Researcher: The target is an ABM domain-containing protein from Actinomycetes, possibly one domain of it. Its site spans helices and strands, and the binder is a nanobody.

Target sequence: MAEEIIVSGWMDYEPGDRHTMLAALVELGRRTREEEPGCLDYAMTADPTDERRIRVYEHWTSRQALDEHFATPHIKDFRTAVAGLTRVRVSLTAHTVAASHPMR

Starting nanobody: QVQLVESGGGMVQPGGSLRLSCAASGFSFSYTSMSWVRRAPGKGPEWVSTIIWYMGLTSYADSVKGRFTISRDNAKNTLYLQMNSLKPEDTALYYCATGPSSDVEELDHWGQGTQVTVSS

A model of the two together, with the target as the first chain:
């Protein structure tokens, strides 16, 4: 059985660059959710407590689905769109899901 | 066991170019953000560049922006630093490193370093 992957963490940009990065991430997320059946969730949000920070949450059916995501045309388009943005601090982790229990 | 081995250093004249390589093993290179850090004589570590595993996004210190290019080849488990228009102030021991973030204080695995010397 393929194990699901969660990607979580944050990326920091200068405040003006955060806006530009986030706009590009919204379009990337639209194409990702529409075109990749292995994408279970894909969310990039501005951190309300840190004007430089983008919070990242992604959920994938498998490691293979995540690997395929990185090779897509929309990832290549995204990299082009954000080329030249300034220095980035990041902390991102890919977690292999061992078990999931819905909270009811 | 994590291993990081740098190579490609040497002596060059100002304005010259070098390409550094870092061979990585013992971890999932494709899912690991990688950094270059340098130590000049008499100075502490200075962050140079990071390439994150996530989408291949890159960042650079202001002092090297436009002159240095970080890249990676996940199939070969290799990190690169292309250094152009080298200046004497780029003289340093260059390390590849990795850790949970790009902050130098959070880098927990380092190579032995490769020396770059820029002088006339």
């Amino acid at each position: 059985m393929a194990e699901e992957i969660i990607v979580s963490g944050w990326m920091d940009y200068e405040p003006g660059d955060r806006h530009t990065m986030l706009a590009a991430l919204v379009e990337l997320g639209r194409r990702t959710r529409e075109e990749e059946p292995g994408c279970l969730d894909y969310a990039m949000t501005a951190d309300p407590t840190d004007e430089r920070r983008i919070r990242v949450y992604e959920h994938w059916t498998s490691r293979q689905a995540l690997d395929e995501h990185f090779a897509t045309p929309h990832i290549k388009d995204f990299r082009t769109a954000v080329a030249g943005l300034t220095r980035v601090r990041v902390s991102l982790t890919a977690h292999t899901v061992a078990a999931s229990h819905p909270m009811r | 066991q994590v291993q990081l081995v740098e190579s490609g250093g040497g002596m060059v004249q100002p304005g010259g170019s070098l390409r550094l390589s870092c061979a990585a093993s013992g971890f999932s290179f494709s899912y690991t953000s990688m950094s270059w850090v340098r130590r000049a004589p008499g100075k502490g570590p200075e962050w140079v560049s990071t390439i994150i595993w996530y989408m291949g996004l890159t960042s650079y210190a202001d002092s090297v922006k436009g002159r240095f290019t970080i890249s990676r080849d996940n199939a070969k488990n290799t990190l690169y630093l292309q250094m152009n228009s080298l200046k004497p102030e780029d003289t340093a021991l260059y390390y590849c490193a990795t850790g949970p973030s790009s902050d130098v204080e959070e880098l927990d695995h380092w190579g032995q370093g490769t020396q770059v010397t820029v002088s006339s």

How do they meet?

Modeller: All structures and binding effects here are computed predictions, not measurements. Numbering is sequential along each chain, with no antibody scheme.

The binder's CDR2 covers a largely hydrophobic surface. Its Trp53 and Tyr54 lie against target Val7, Phe70 and Leu92, with the tyrosine hydrogen-bonding to target Glu58, while its Met55 meets target Leu28, Phe70, Ile75 and Phe78. In CDR1, Tyr31 rests on target Arg63, Leu66 and Ala94 and hydrogen-bonds to Asp67. This design is our first reference.

Researcher: What does Ser28Asp/Leu57Phe do?

Modeller: It ranks better and becomes the reference. In CDR1, serine only grazes target Arg63, whereas the negatively charged aspartate forms a salt bridge. In CDR2, phenylalanine keeps leucine's contact with target Phe78 and adds Arg87. Either change could contribute.

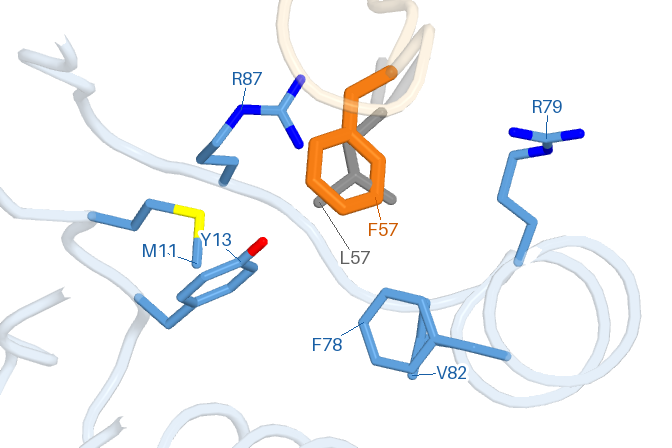
Leu57Phe near target Phe78 and Arg87, with the old side chain gray, the new one orange and target residues blue. In every panel, a dashed line is a polar contact in that particular model; the description keeps to bonds found in a majority of the models.

Researcher: And Asp28Trp/Tyr31Trp/Phe57Tyr?

Modeller: That variant ranks far worse. Packing replaces the salt bridge to target Arg63, and binder residue 57 leaves target Phe78 and Arg87 for Met21. Binder Trp31 retains tyrosine's contacts, so the other changes look more suspect.

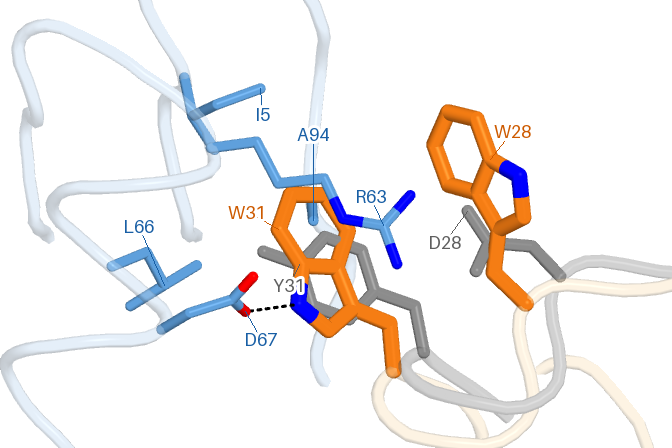
Tyr31Trp and Asp28Trp beside target Ile5, Arg63 and Asp67.

Researcher: What about Tyr31Phe/Ile52Leu/Thr58Lys?

Modeller: It is predicted to bind more weakly. Lacking a hydroxyl, binder Phe31 keeps its packing but loses the hydrogen bond to target Asp67. That is a plausible cause, since CDR2 positions 52 and 58 keep their contacts, though some neighboring packing also goes.

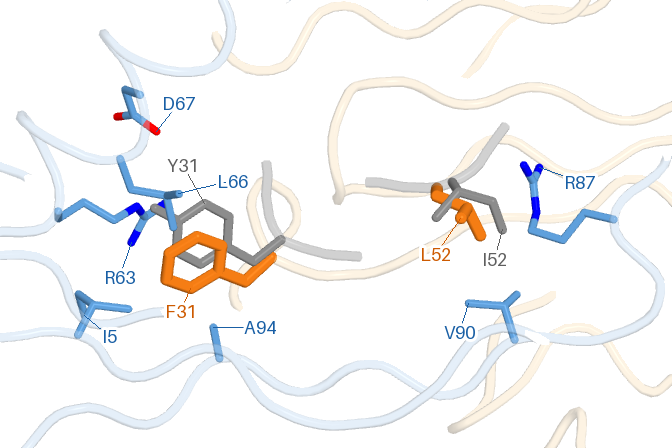
Tyr31Phe and Ile52Leu with target Asp67 and Val90.

Researcher: How does Asp28Gln/Phe57Met fare?

Modeller: The modelled interface deteriorates sharply. Methionine preserves contact with target Phe78 and Arg87, but neutral glutamine only brushes target Arg63, suggesting that the lost charge pair matters.

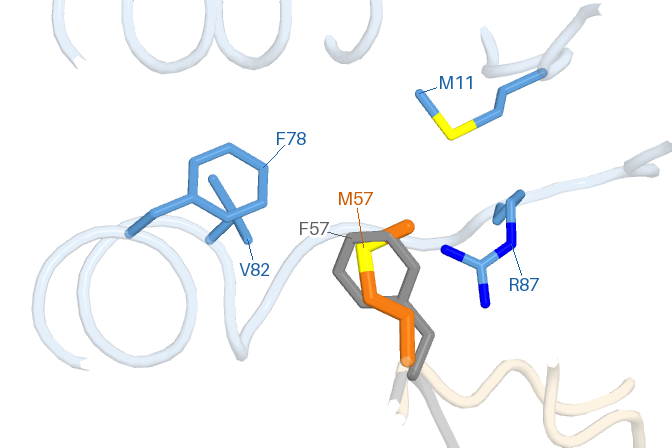
Phe57Met beside target Phe78 and Arg87.

Researcher: And Ser30Gln/Tyr54His/Met55Ile?

Modeller: It ranks far worse, and the pose shifts. Histidine still bonds to target Glu58 but no longer reaches Val7 or Met11, while isoleucine loses target Leu28, Phe70 and Ile75. Glutamine's new hydrogen bond from CDR1 to target Asp67 apparently cannot offset the reduced hydrophobic packing.

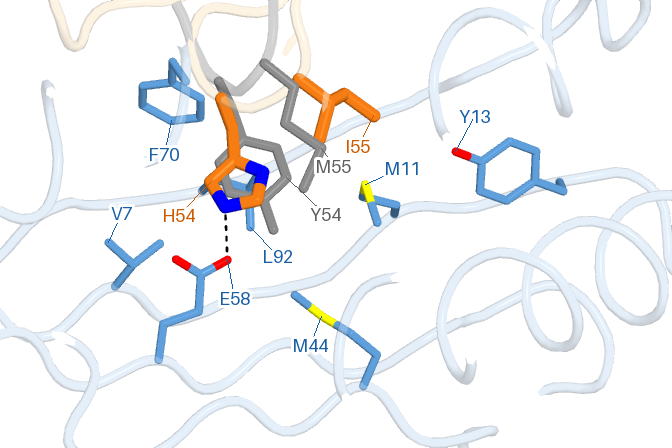
Tyr54His and Met55Ile among target Val7, Met11, Glu58 and Phe70.

Researcher: What happens with Ser30Thr/Ile52Glu/Glu106Ser?

Modeller: The modelled interface improves, making this the reference. Binder Glu52 keeps isoleucine's contact with target Val90 and adds a salt bridge to Arg87, perhaps compensating for the one CDR3 loses between position 106 and target Arg89. Threonine only skims target Arg63 and Asp67, while binder Phe57 gains target Arg79 and Val82.

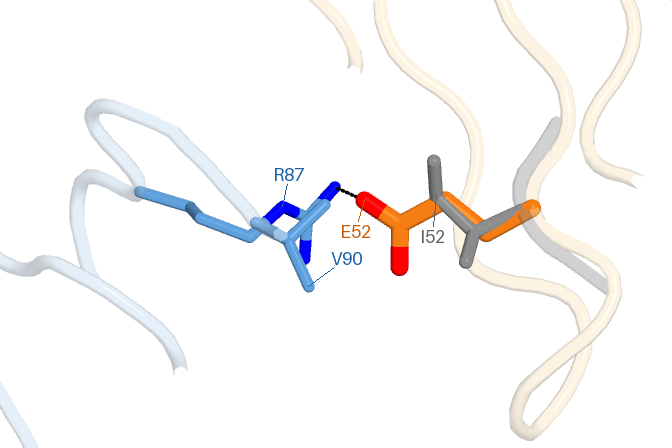
Ile52Glu beside target Arg87 and Val90.

Researcher: And Asp28Thr/Ser101Ala?

Modeller: The pair is computed to be unfavorable. Threonine cannot sustain the salt bridge to target Arg63, and binder Tyr31 and Trp53 lose hydrogen bonds. In CDR3, alanine gives up only faint contacts with target Val90 and Ser91, so position 28 seems the likelier cause.

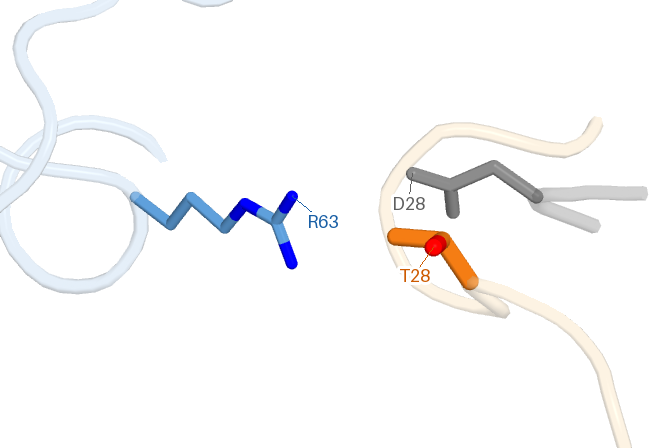
Asp28Thr next to target Arg63.

Researcher: What about Asp28Trp/Pro100Asn/Asp103Met?

Modeller: It ranks worse, with a shifted pose. Tryptophan lies against target Arg63 and Ala94 but offers no complementary charge. CDR3 also loses its backbone hydrogen bond to target Ser91 and its contact with Arg89, so the cost may be shared.

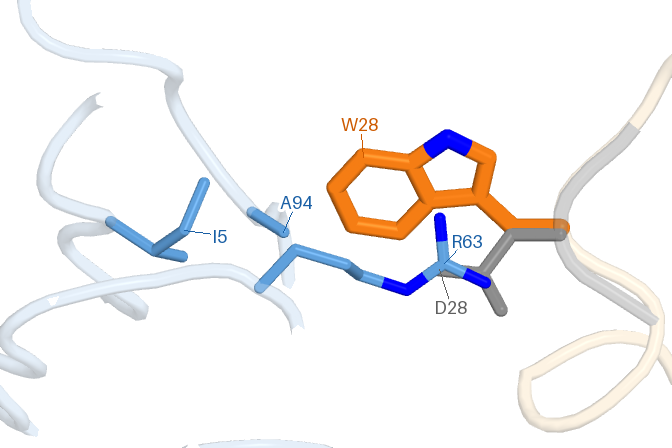
Asp28Trp near target Arg63 and Ala94, with the old binder overlaid on the new pose.

Researcher: How about Glu52Leu/Phe57Leu/Ser106Glu?

Modeller: This variant is predicted to bind more tightly and becomes the reference. Binder Leu52 still rests against target Arg87 and Val90, without the salt bridge, while binder Glu106 restores the bridge to target Arg89. Binder Leu57 makes lighter contacts than phenylalanine, but Tyr54 regains target Met11 and binder Ser59 hydrogen-bonds to target Arg87. Together, the gains seem to outweigh the losses.

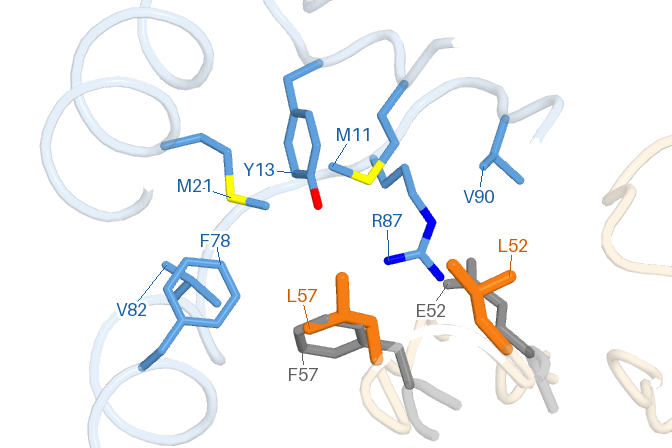
Phe57Leu and Glu52Leu with target Phe78, Arg87 and Val90.

Researcher: And Thr30Ser/Met55Leu/Pro100Asp?

Modeller: It ranks about the same, so the reference stays. Leucine keeps methionine's contacts except target Ile75, aspartate meets target Val90 as proline does, and serine remains peripheral. Leucine appears to be a tolerable hydrophobic substitute here.

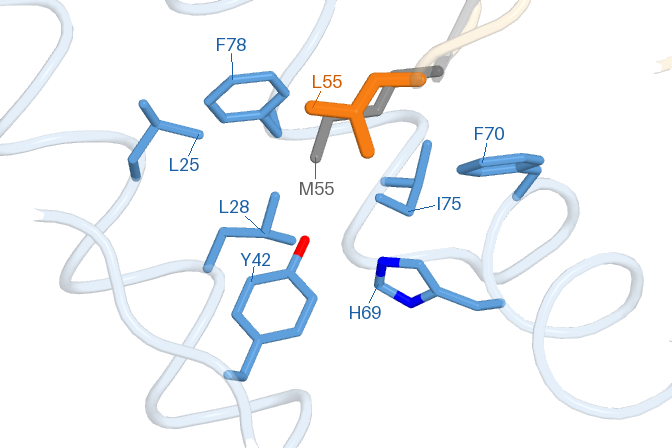
Met55Leu among target Leu28, Phe70, Ile75 and Phe78.

Researcher: What does Thr30Ile/Met55Ile do?

Modeller: It is predicted to bind much more weakly. Binder position 30 keeps its faint contacts, but Ile55 loses target Leu28, and the neighboring tyrosine loses target Met11. Both Met55Ile variants lose that leucine contact, suggesting that branching near the backbone suits this pocket poorly, though neither isolates the change.

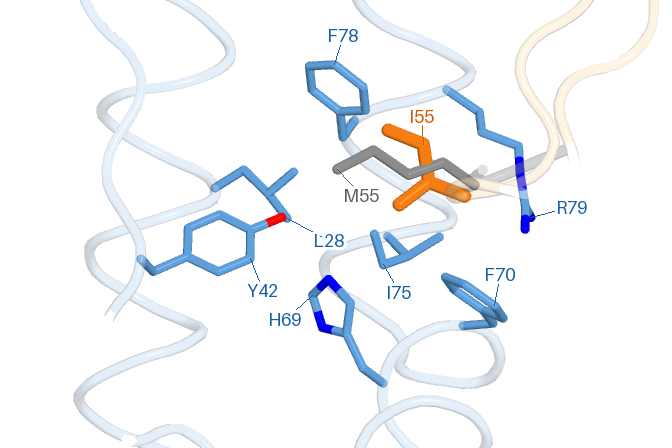
Met55Ile with target Leu28, Phe70 and Phe78.

Researcher: And Thr30Ser/Thr32Tyr/Met55Leu?

Modeller: The modelled interface deteriorates. Serine gains a hydrogen bond to target Arg63 and leucine packs as before, but binder Tyr31 loses target Leu66 and Asp67. Binder position 32 has no stable contact either way, so its added bulk may disturb CDR1 indirectly.

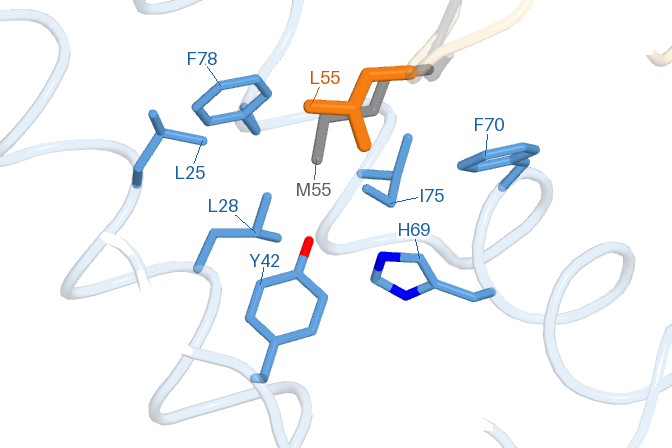
Met55Leu near target Leu28, Ile75 and Phe78.

Researcher: How does Tyr54Met/Ser102Phe/Glu106Asp compare?

Modeller: It ranks far worse. Methionine keeps target Phe70 and Leu92 and adds Val56, but loses Val7, Met11 and the Glu58 hydrogen bond. In CDR3, phenylalanine gains target Val90 and aspartate retains the bridge to Arg89, which points toward the missing tyrosine.

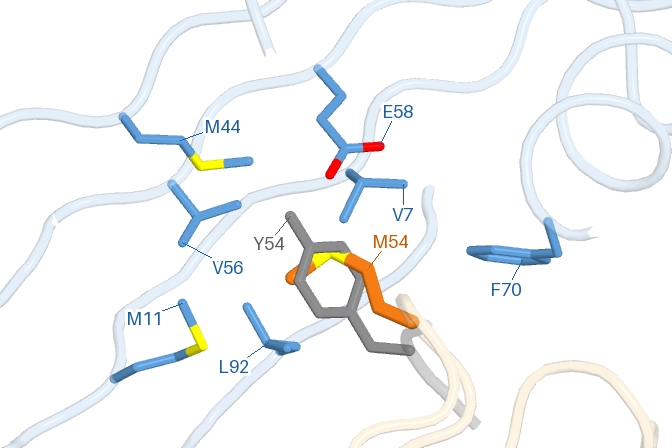
Tyr54Met among target Val56, Glu58, Phe70 and Leu92.

Researcher: And Tyr54Ile/Thr58Tyr?

Modeller: That is computed to be strongly unfavorable. Of the original tyrosine's partners, isoleucine keeps only target Leu92, while binder position 58 loses just a glancing contact with target Arg87. The pocket seems to favor a long aromatic side chain with a polar tip.

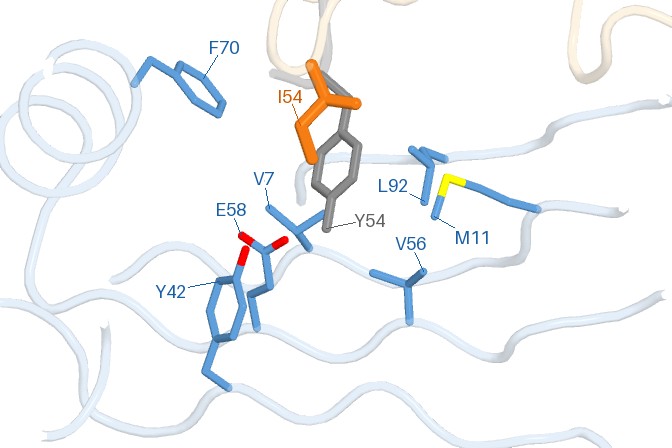
Tyr54Ile with target Val7, Glu58 and Leu92.

Researcher: What about Asp28Tyr/Leu52Lys/Trp53Ile?

Modeller: It ranks far worse. No reliable pose emerges, so contacts cannot explain the result. Chemically, it removes an acid and a large ring and adds a positive charge where the reference faces target Arg87.

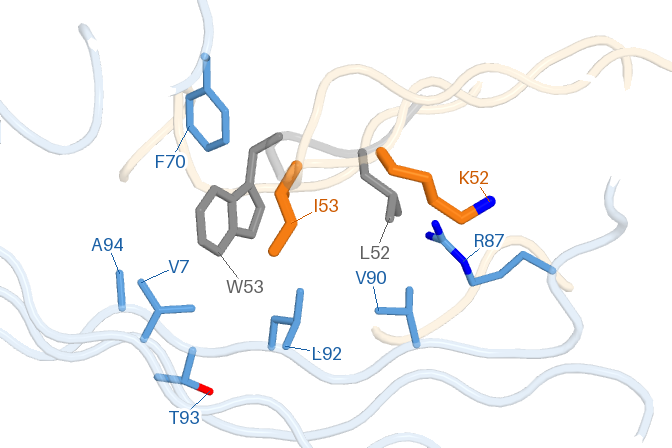
Trp53Ile and Leu52Lys with target Phe70, Arg87 and Leu92.

Researcher: And Tyr31Val/Trp53Asn?

Modeller: It is predicted to bind far worse. Valine merely brushes target Arg63 and asparagine target Phe70, and binder Asp28 loses its salt bridge. These smaller side chains probably cannot span the helix and strand surfaces that the aromatic rings cover.

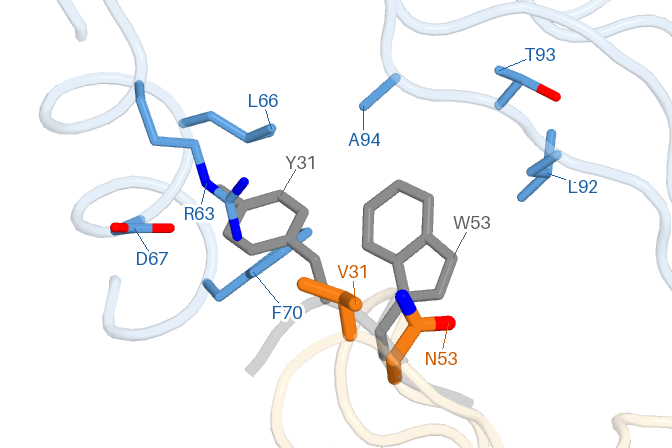
Trp53Asn and Tyr31Val near target Arg63, Phe70 and Ala94.

Researcher: What happens with Asp28Ser/Thr30Ala/Trp53Leu?

Modeller: The modelled interface deteriorates greatly. Both changed CDR1 residues disengage, removing the bridge to target Arg63. Leucine loses tryptophan's packing against target Val7 and Leu92 through Ala94, suggesting that hydrophobicity without a broad ring is insufficient, although the lost bridge clouds the comparison.

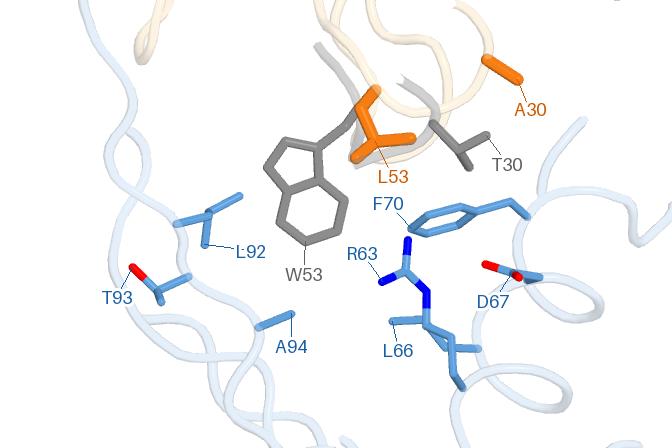
Trp53Leu and Thr30Ala beside target Arg63, Phe70 and Leu92.

Researcher: And Ser33Asp/Ser102Glu/Glu105Asp?

Modeller: Predicted binding is essentially unchanged, and the reference stays. Binder positions 33 and 105 have no lasting contact before or after, and 102 trades a light touch on target Val88 for one on Arg87. These acids form no salt bridges, which may be why they add little.

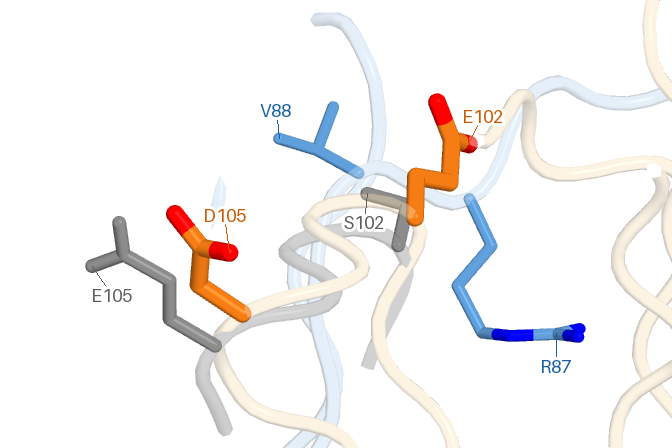
Ser102Glu and Glu105Asp with target Arg87 and Val88.

Researcher: How does Tyr31Asp/Leu57Asp/Asp103Tyr fare?

Modeller: It ranks far worse, and the pose moves. Binder Asp31 pairs with target Arg63, binder Asp57 with target Arg79 and Arg87, and the new tyrosine reaches target Trp10, Asp12 and Arg89. However, the binder loses Tyr31's packing, Asp28's bridge and Trp53's contact with target Phe70. New charge pairs apparently cannot replace that arrangement.

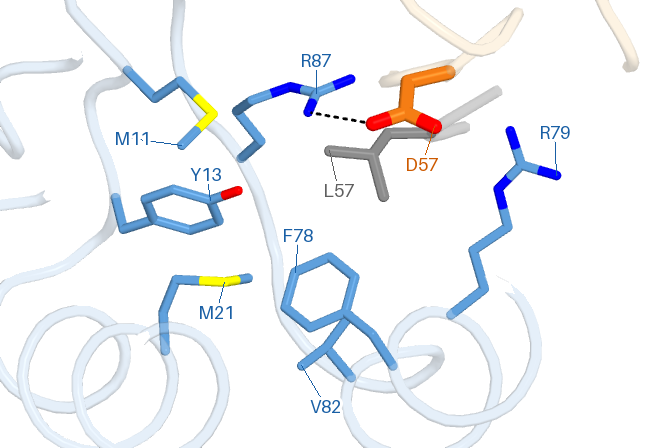
Leu57Asp near target Phe78, Arg79 and Arg87.

Researcher: Which design ranks best overall?

Modeller: The reference established by Glu52Leu/Phe57Leu/Ser106Glu: QVQLVESGGGMVQPGGSLRLSCAASGFDFTYTSMSWVRRAPGKGPEWVSTILWYMGLTSYADSVKGRFTISRDNAKNTLYLQMNSLKPEDTALYYCATGPSSDVEELDHWGQGTQVTVSS

Positions 57 and 106 are back to their starting residues, leaving Ser28Asp/Ser30Thr/Ile52Leu as the net changes. It ranks far better than the start, with moderate confidence in its predicted interface.

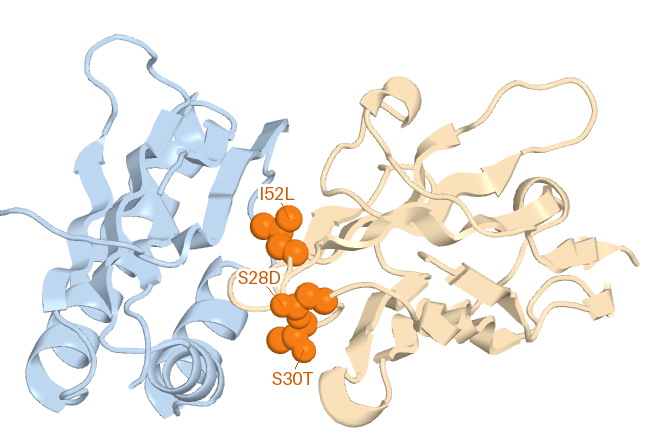
The final complex, with the target pale blue, the binder pale orange and side chains differing from the start as orange spheres.

Researcher: What does this target want from a binder?

Modeller: The predictions favor an aromatic and hydrophobic core: the binder's broad Trp53 against the target's strands, Tyr54 combining packing with a hydrogen bond to target Glu58, and methionine, or perhaps leucine, at binder position 55 reaching target Leu28. In CDR1, they favor Tyr31, whose hydroxyl can meet target Asp67.

Around that core, they favor acids placed to pair with arginines: binder Asp28 with target Arg63 and, less certainly, binder Glu106 with target Arg89. Binder positions 52 and 57 accept more than one side chain, with leucine at both in the best design.

They disfavor shrinking the aromatics at binder positions 31, 53 and 54, placing isoleucine at 55, removing the charge at 28, or gaining salt bridges at the expense of core packing. Because every variant combines changes, these individual preferences remain inferences.